# Fitting an antibody to an archaeal DUF1894 protein

The surface this antibody covers is made of a helix, several strands and their connecting loops, with leucines and isoleucines lying among charged side chains. It belongs to a DUF1894 domain-containing protein from Candidatus Woesearchaeota archaeon.

Target sequence: MIVRRCSTKGAFEAIPEKNINLNLYKIKLKYETIADLPILVLIKYNNYEITCYKNGKLIIRKCEIKEEAEKIANKIYEDAK

Starting antibody variable domains: VH: EVKLLESGPGLVQPSQTLSLTCTVSGFSLKREALSWVRQPPGKGLEWIAAIADEYIILYNSALKSRLSINRDTSKSQVFLKMNSLQTEDTAIYFCTRQSSKERDEYWGPGTMVTVSS VL: DIQMTQSPPSLSASLGDKVTITCQASQDISVDLAWYQQKPGKAPRQLIRYTSESLLGTPSRFSGSGSGRDFSFSISNVASEDIASYYCLQMSDEYTFGAGTKLEIK

Folding the sequences together gives this model.
């Protein structure tokens, strides 16, 4: 997993080292869902807003700390199993 | 009470630009995704575009080059533009709010758009 | 692009019948499929999401099943209020509706 800051203020991108098939359905069962669209889901977790792509990419918004973004990403990948 | 209402020009000529507005009430656009779907007379449904926020916009890939979608959350409005209209774009255009396990899906009544010279 | 092949294009049933409509996807879409009802002159209504999850207010006589590429929608005990067109929708990559199935009561 690679976590890097986005050009969008207060956002991080998490990219799995290889493309995965992220189970968006399991994510929706565990998190408040703001939007459910083709190939992605937008969820809320604490004060964070996270876009979860089917290929495993995550956009974690309202997060200013890389280490916190890494923790969130690992939690979401584990919850999708 | 959740409501969605489409408004548009009714009759337009080929090559013109379609501008549609979806006005919503009973919920906040800040927390919801909206889609546009069209239905030519006597035919099936075709999804056009969706917007969840300014960073999350999806288009039907066959139509993408002619489309733009945006919103004004302060006015509770979502806007769709479609350039270079053809007669095949004649349809009823619906806006819809996407369902989740906590919320039902809602549709507007649709607005008829006729593309004819 | 994912194509959806919906069958049959129309069917006629008697009250109380069980009817089945199928959709086949051009590629694996897991369970990312919904079923819609559209009564004449009305907007569509989502009945079932994620293949088999009924929405609030969906009558229990409506059911969905399948996975991967092959999906079915059934109406048990068909009633007169079920006169409508029915559409599948894949939600795996973009949105793609099936061509629809018109249900009539004879």
């Amino acid at each position: 997993m690679i976590v890097r800051r986005c050009s969008t203020k207060g956002a991080f991108e998490a990219i799995p080292e290889k493309n995965i098939n992220l189970n968006l359905y399991k994510i929706k069962l565990k998190y408040e869902t703001i939007a459910d669209l083709p190939i992605l889901v937008l969820i809320k977790y604490n004060n964070y807003e996270i876009t979860c792509y089917k290929n495993g990419k995550l956009i974690i918004r309202k997060c200013e700390i890389k280490e916190e973004a890494e923790k969130i990403a690992n939690k979401i990948y584990e919850d999708a199993k | 009470e959740v409501k969605l209402l489409e408004s548009g020009p009714g009759l337009v000529q080929p090559s013109q630009t379609l501008s549609l507005t979806c006005t919503v009430s009973g919920f906040s656009l800040k927390r919801e995704a909206l889609s546009w779907v069209r239905q030519p007379p006597g035919k099936g449904l075709e999804w056009i575009a969706a917007i969840a926020d300014e960073y999350i916009i999806l288009y039907n890939s066959a139509l993408k080059s002619r489309l733009s979608i945006n919103r004004d959350t302060s006015k509770s409005q979502v806007f769709l533009k479609m350039n270079s209209l053809q007669t095949e774009d004649t349809a009823i255009y619906f806006c819809t709010r996407q369902s989740s396990k906590e919320r039902d899906e809602y549709w507007g009544p649709g607005t008829m758009v006729t593309v004819s010279s | 692009d994912i194509q959806m092949t919906q069958s049959p294009p129309s069917l006629s049933a008697s009250l109380g019948d069980k009817v089945t409509i199928t959709c086949q996807a051009s590629q694996d879409i897991s369970v990312d499929l919904a079923w819609y009802q559209q009564k004449p002159g009305k907007a569509p209504r989502q009945l079932i999401r994620y293949t088999s999850e009924s929405l609030l207010g969906t009558p229990s006589r409506f059911s969905g099943s399948g996975s991967g590429r092959d999906f079915s929608f059934s109406i048990s005990n068909v009633a007169s209020e079920d006169i409508a067109s029915y559409y599948c929708l894949q939600m795996s990559d973009e949105y793609t509706f099936g061509a629809g199935t018109k249900l009539e009561i004879k």

All structures and mutation effects here come from computation, not from experiment. Numbering runs sequentially along each chain, without an antibody numbering scheme. Each trial mutates the best design so far, called the reference, and its mutations carry forward only if predicted binding improves.

## Around the starting interface

What happens with leucine in place of light-chain Glu53 and valine in place of light-chain Tyr95? The glutamate hydrogen-bonds to target Tyr25, while the tyrosine rests on target Pro38 and bonds to the backbone of target Asp36. Predicted binding is unchanged. Both hydrogen bonds disappear, but the new side chains still lie against target Tyr25 and Pro38, which may be enough here.

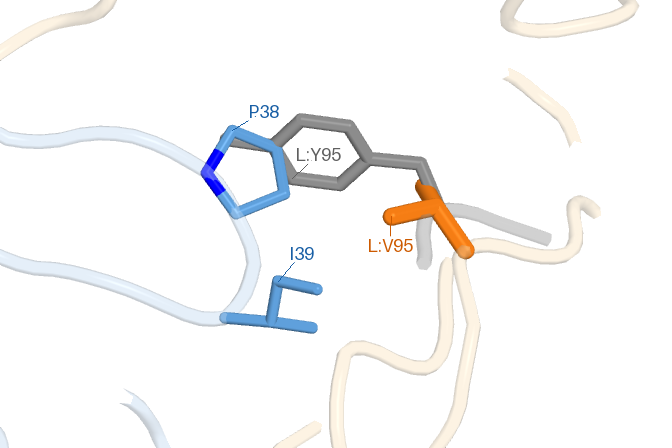
Valine (orange) in place of light-chain Tyr95 (gray), with target Pro38 and Ile39 (blue) and the old binder overlaid on the new pose. The close-ups each come from a single predicted structure, whose polar contacts are dashed; the discussion ignores those that don't recur across predictions.

Heavy-chain Arg31 forms a salt bridge with target Glu32 but sits near the like charge of target Lys44. What does lysine do in its place? It leaves predicted binding about the same. The lysine only grazes target Ile34, so losing an attraction may be offset by losing a repulsion.

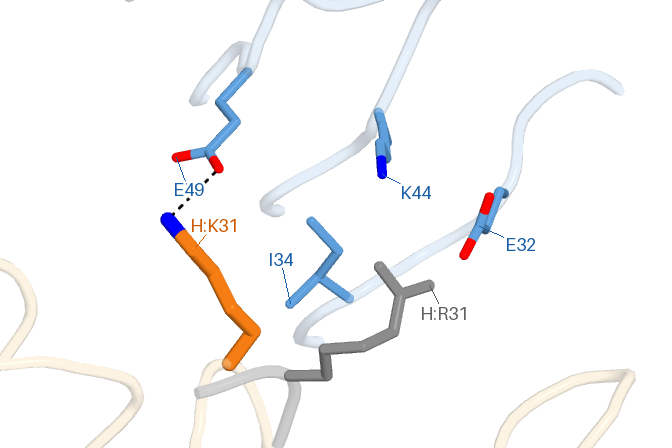
Lysine in place of heavy-chain Arg31, with target Glu32, Ile34, Lys44 and Glu49.

How about tryptophan in place of heavy-chain Ala52, which just brushes target Ala35 and Leu37? Predicted binding holds steady. The ring settles on target Leu37, but the antibody shifts and gives up neighboring contacts, probably an even trade.

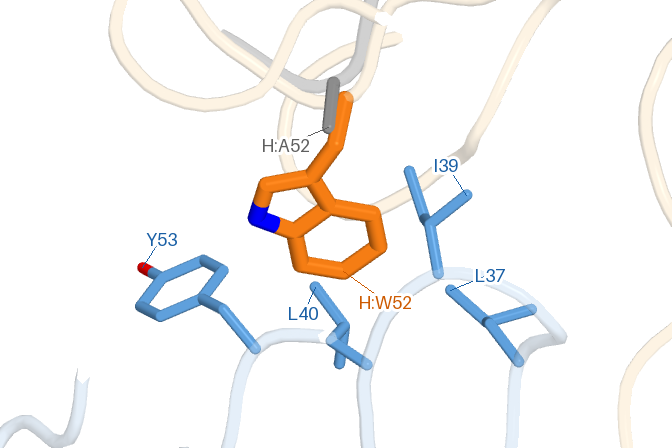
Tryptophan in place of heavy-chain Ala52, with target Leu37, Ile39, Leu40 and Tyr53 and the old binder overlaid on the new pose.

Light-chain Tyr50 lies against target Tyr25 and Lys28 and hydrogen-bonds to target Lys28 and Asp36. What if asparagine takes its place? Predicted binding is unchanged. Asparagine keeps the contact with target Tyr25 and the bond to target Lys28, which apparently suffice.

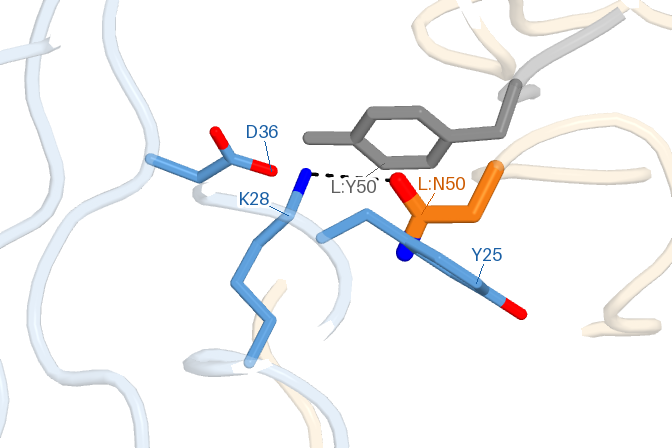
Asparagine in place of light-chain Tyr50, with target Tyr25, Lys28 and Asp36.

What follows from lysine in place of heavy-chain Asp53, the salt-bridge partner of target Arg61, and asparagine in place of heavy-chain Ser99, which grazes target Asp36? Predicted binding stays level. The lysine leans on target Leu42 and the asparagine brushes target Pro38, suggesting that the salt bridge is replaceable.

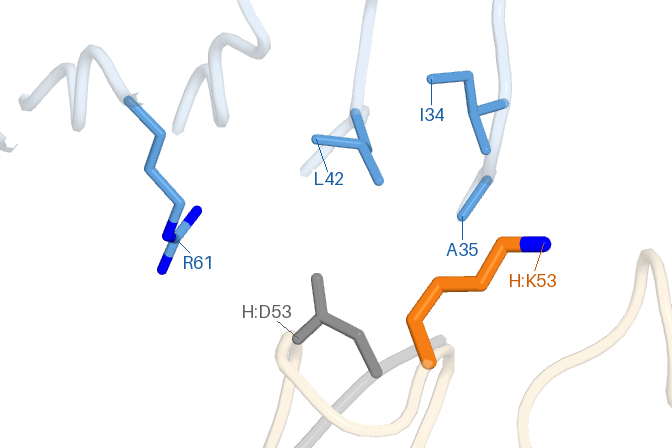
Lysine in place of heavy-chain Asp53, with target Ile34, Ala35, Leu42 and Arg61.

Light-chain Thr51 has no lasting target contact, while light-chain Ser92 hydrogen-bonds to target Lys54. What comes of isoleucine in place of the threonine and glutamate in place of the serine? Predicted binding is improved, and both mutations enter the reference. The glutamate meets target Lys54 with a salt bridge and a backbone hydrogen bond, while the isoleucine finds no steady partner. Charge pairing is the likely reason, though the trial does not separate the mutations.

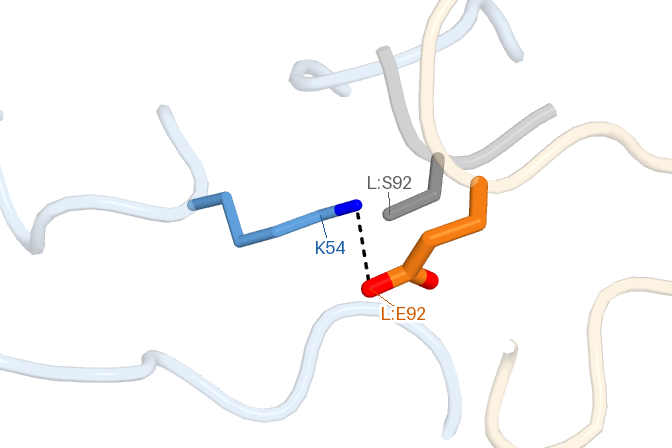
Glutamate in place of light-chain Ser92, with target Lys54.

## The second heavy-chain loop and the target's strands

What does glutamate do in place of heavy-chain Ala52, in light contact with target Ala35 and Leu37? Predicted binding is greatly reduced, and no reliable arrangement of the complex emerges. Since the larger tryptophan is tolerated in the earlier trial, the likely trouble is a charge stripped of water beside nonpolar side chains.

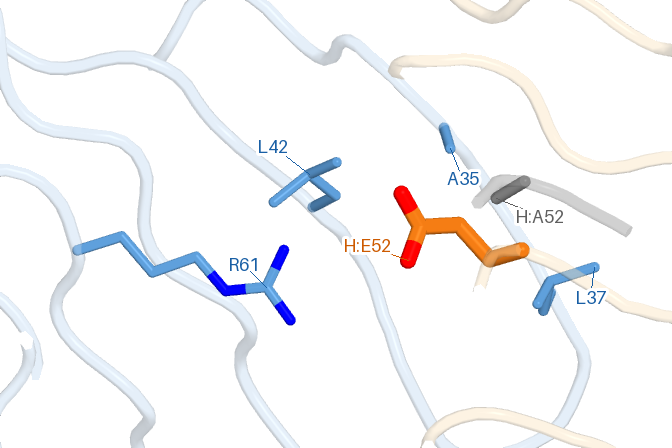
Glutamate in place of heavy-chain Ala52, with target Ala35, Leu37, Leu42 and Arg61.

And what of tyrosine in place of heavy-chain Glu54, which has no steady partner on the target? Predicted binding is greatly improved, and the tyrosine joins the reference. It lies across target Leu42, Glu49 and Arg61 and hydrogen-bonds to that glutamate. A ring with a polar tip seems well suited to this partly oily, partly charged patch, even though heavy-chain Asp53 loses its salt bridge.

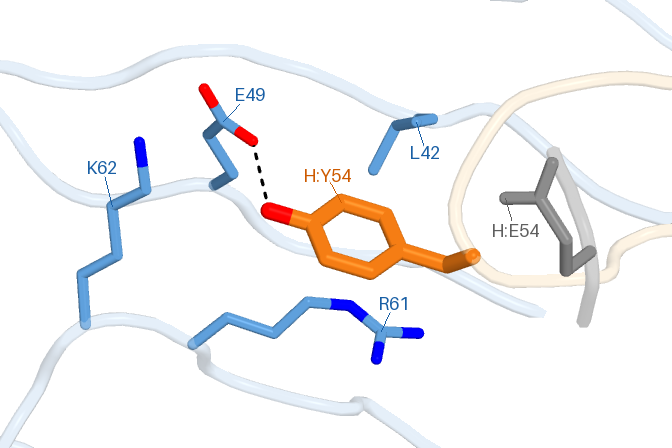
Tyrosine in place of heavy-chain Glu54, with target Leu42, Glu49, Arg61 and Lys62 and the old binder overlaid on the new pose.

Heavy-chain Asp53 now sits near the like charge of target Glu49. How does phenylalanine fare in its place? Predicted binding is sharply reduced. The ring reaches target Ile34 and Leu42, but heavy-chain Ala33 leaves target Ala35, and heavy-chain Arg31 nears the positive target Lys62. Perhaps a rigid ring beside heavy-chain Tyr54 disturbs the fit in a way the flexible lysine, in the earlier reference, does not.

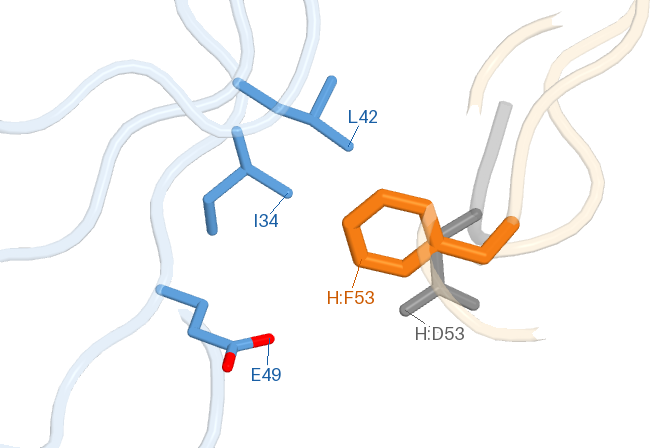
Phenylalanine in place of heavy-chain Asp53, with target Ile34, Leu42 and Glu49.

## Where both chains meet the target's helix and loops

What happens with threonine in place of heavy-chain Ile56, asparagine in place of light-chain Asp93 and serine in place of light-chain Tyr95? The isoleucine rests on target Leu40, the aspartate skims target Pro38 and Ile39, and the tyrosine holds target Asp36 and Pro38. Predicted binding is greatly reduced, and the antibody's placement becomes uncertain. Shrinking two large side chains into small polar ones may remove too much packing, but no single mutation can be blamed.

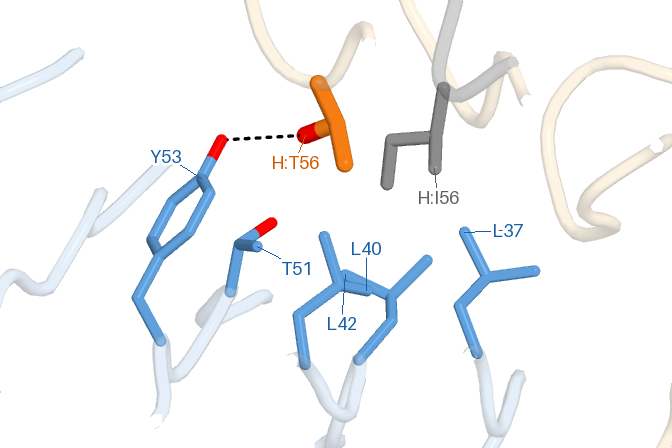
Threonine in place of heavy-chain Ile56, with target Leu37, Leu40, Leu42, Thr51 and Tyr53.

How about aspartate in place of heavy-chain Lys30, alanine in place of light-chain Val31 and glycine in place of light-chain Glu94? The valine sits against target Tyr25, while the lysine and glutamate graze target Ile34 and Pro38, respectively. This combination reduces predicted binding. Alanine still reaches target Tyr25, but heavy-chain Ala33 loses its packing and light-chain Tyr50 its bond to target Lys28, so the cost may be indirect.

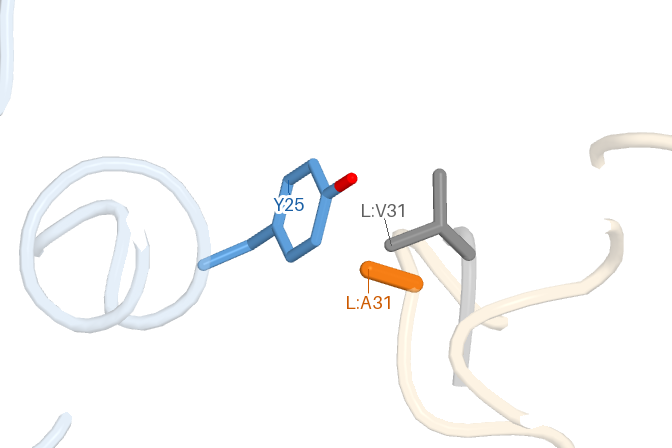
Alanine in place of light-chain Val31, with target Tyr25.

What does isoleucine do in place of heavy-chain Glu32, which scarcely reaches target Ile34? Predicted binding is unchanged. The contact stays just as faint, so the side chain's chemistry probably matters little here.

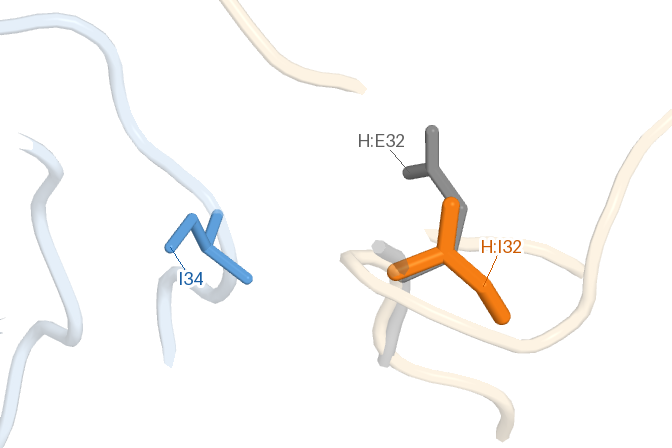
Isoleucine in place of heavy-chain Glu32, with target Ile34.

What comes of tyrosine in place of heavy-chain Leu58, glutamate in place of light-chain Asp32 and serine in place of light-chain Met91? The leucine rests on target Leu37 and Pro38, the aspartate brushes target Lys28, and the methionine skims target Pro38. Predicted binding is improved, and all three pass into the reference. The glutamate forms a salt bridge with target Lys28, while the tyrosine has no lasting contact and the serine only a faint one. The longer acid's reach is a plausible cause, though it is not tested alone.

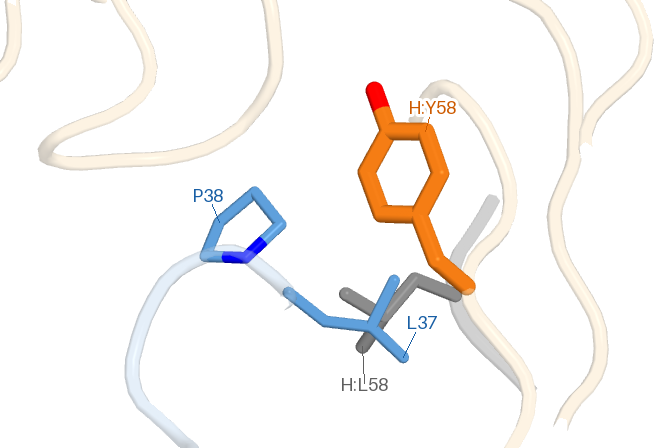
Tyrosine in place of heavy-chain Leu58, with target Leu37 and Pro38.

## Along the target from Thr33 to Pro38

What follows from valine in place of heavy-chain Ser100 and glycine in place of light-chain Glu94, which lightly touch target Thr33 and Pro38, respectively? Predicted binding is reduced. Valine nestles against target Thr33 and Asp36, but heavy-chain Lys101 loses its hold on target Leu29 and Tyr31. The valine may displace its loop, or the glycine, also present in an earlier setback, may loosen the light chain.

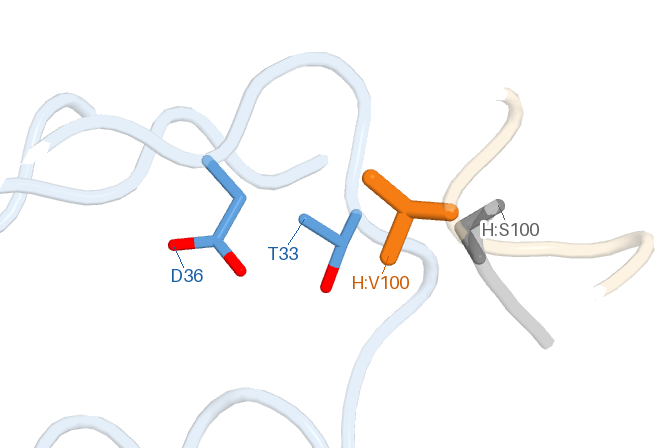
Valine in place of heavy-chain Ser100, with target Thr33 and Asp36.

Heavy-chain Arg103 hydrogen-bonds to the backbone of target Thr33 and Ile34. What if isoleucine takes its place? The mutation reduces predicted binding. Isoleucine only brushes those residues, and its side chain cannot donate hydrogen bonds, which probably explains the loss.

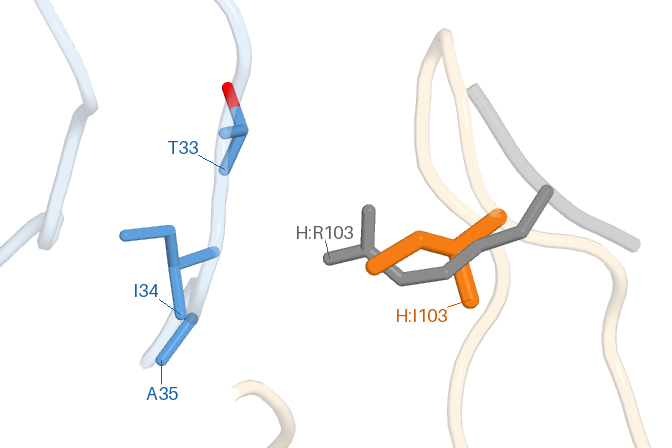
Isoleucine in place of heavy-chain Arg103, with target Thr33, Ile34 and Ala35.

What about valine in place of heavy-chain Ile56, glutamine in place of light-chain Tyr50 and phenylalanine in place of light-chain Glu94? The isoleucine lies on target Leu40 and Leu42, the tyrosine engages target Tyr25, Lys28 and Asp36, and the glutamate grazes target Pro38. Predicted binding is greatly reduced. Only the glutamine keeps even faint contact, without the packing and hydrogen bond that asparagine retains there. Letting go of two patches at once is the likely cause.

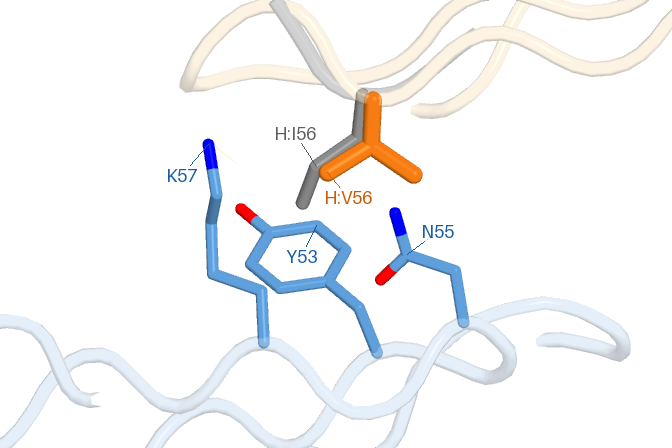
Valine in place of heavy-chain Ile56, with target Tyr53, Asn55 and Lys57 and the old binder overlaid on the new pose.

What happens with aspartate in place of heavy-chain Arg103, bonded to the target's backbone, and lysine in place of light-chain Glu32, paired with target Lys28? These charge reversals reduce predicted binding. The lysine finds a salt bridge with target Asp36, but the aspartate has no steady contact, and heavy-chain Lys101 and Glu102 lose their bonds to the target's backbone. The new bridge apparently cannot repay those losses.

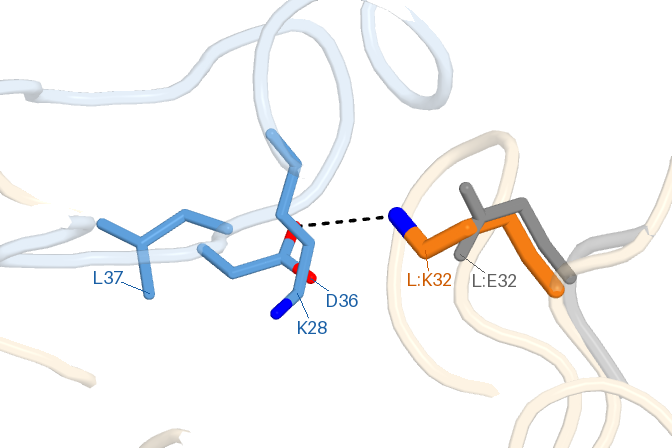
Lysine in place of light-chain Glu32, with target Lys28, Asp36 and Leu37.

How does isoleucine fare in place of light-chain Tyr95, which rests on target Pro38? Predicted binding is greatly reduced. The antibody sits differently, with the isoleucine against target Ile39. The ring may help position this reference, yet the similar valine is tolerated in the first trial, alongside another mutation. The contacts do not fully explain that difference.

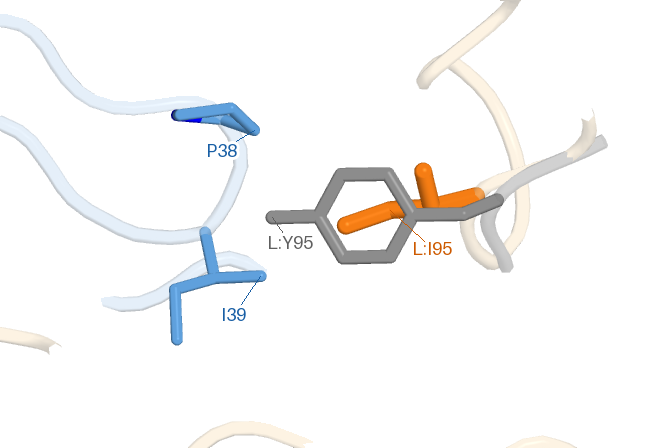
Isoleucine in place of light-chain Tyr95, with target Pro38 and Ile39 and the old binder overlaid on the new pose.

## The whole interface

The best design carries heavy-chain Tyr54 and Tyr58 and light-chain Glu32, Ile51, Ser91 and Glu92. Its predicted binding is greatly improved over the start, and its interface is modelled with confidence.

Final antibody: VH: EVKLLESGPGLVQPSQTLSLTCTVSGFSLKREALSWVRQPPGKGLEWIAAIADYYIIYYNSALKSRLSINRDTSKSQVFLKMNSLQTEDTAIYFCTRQSSKERDEYWGPGTMVTVSS VL: DIQMTQSPPSLSASLGDKVTITCQASQDISVELAWYQQKPGKAPRQLIRYISESLLGTPSRFSGSGSGRDFSFSISNVASEDIASYYCLQSEDEYTFGAGTKLEIK

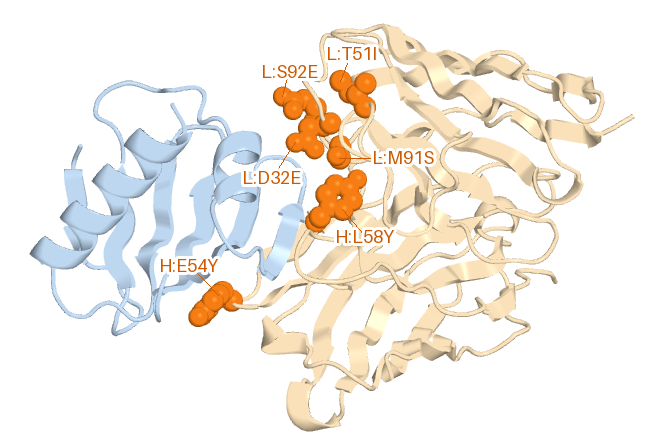
The final complex, with the target pale blue, the binder pale orange and the mutated side chains as orange spheres.

So what does this target want? The predictions most clearly favor tyrosine at heavy-chain 54, over target Leu42, Glu49 and Arg61, and a long hydrogen-bond donor such as arginine at heavy-chain 103, facing the target's backbone. In the final setting they also favor tyrosine at light-chain 95, on target Pro38.

Less directly, they favor glutamates at light-chain 32 and 92, opposite target Lys28 and Lys54, and isoleucine at heavy-chain 56, against the target's leucines. Light-chain 50 seems best served by a side chain that both reaches target Tyr25 and bonds to target Lys28.

They argue against an acid at heavy-chain 52, a bulky ring at heavy-chain 53, and mutations that pull heavy-chain residues 101 to 103 away from the target's backbone.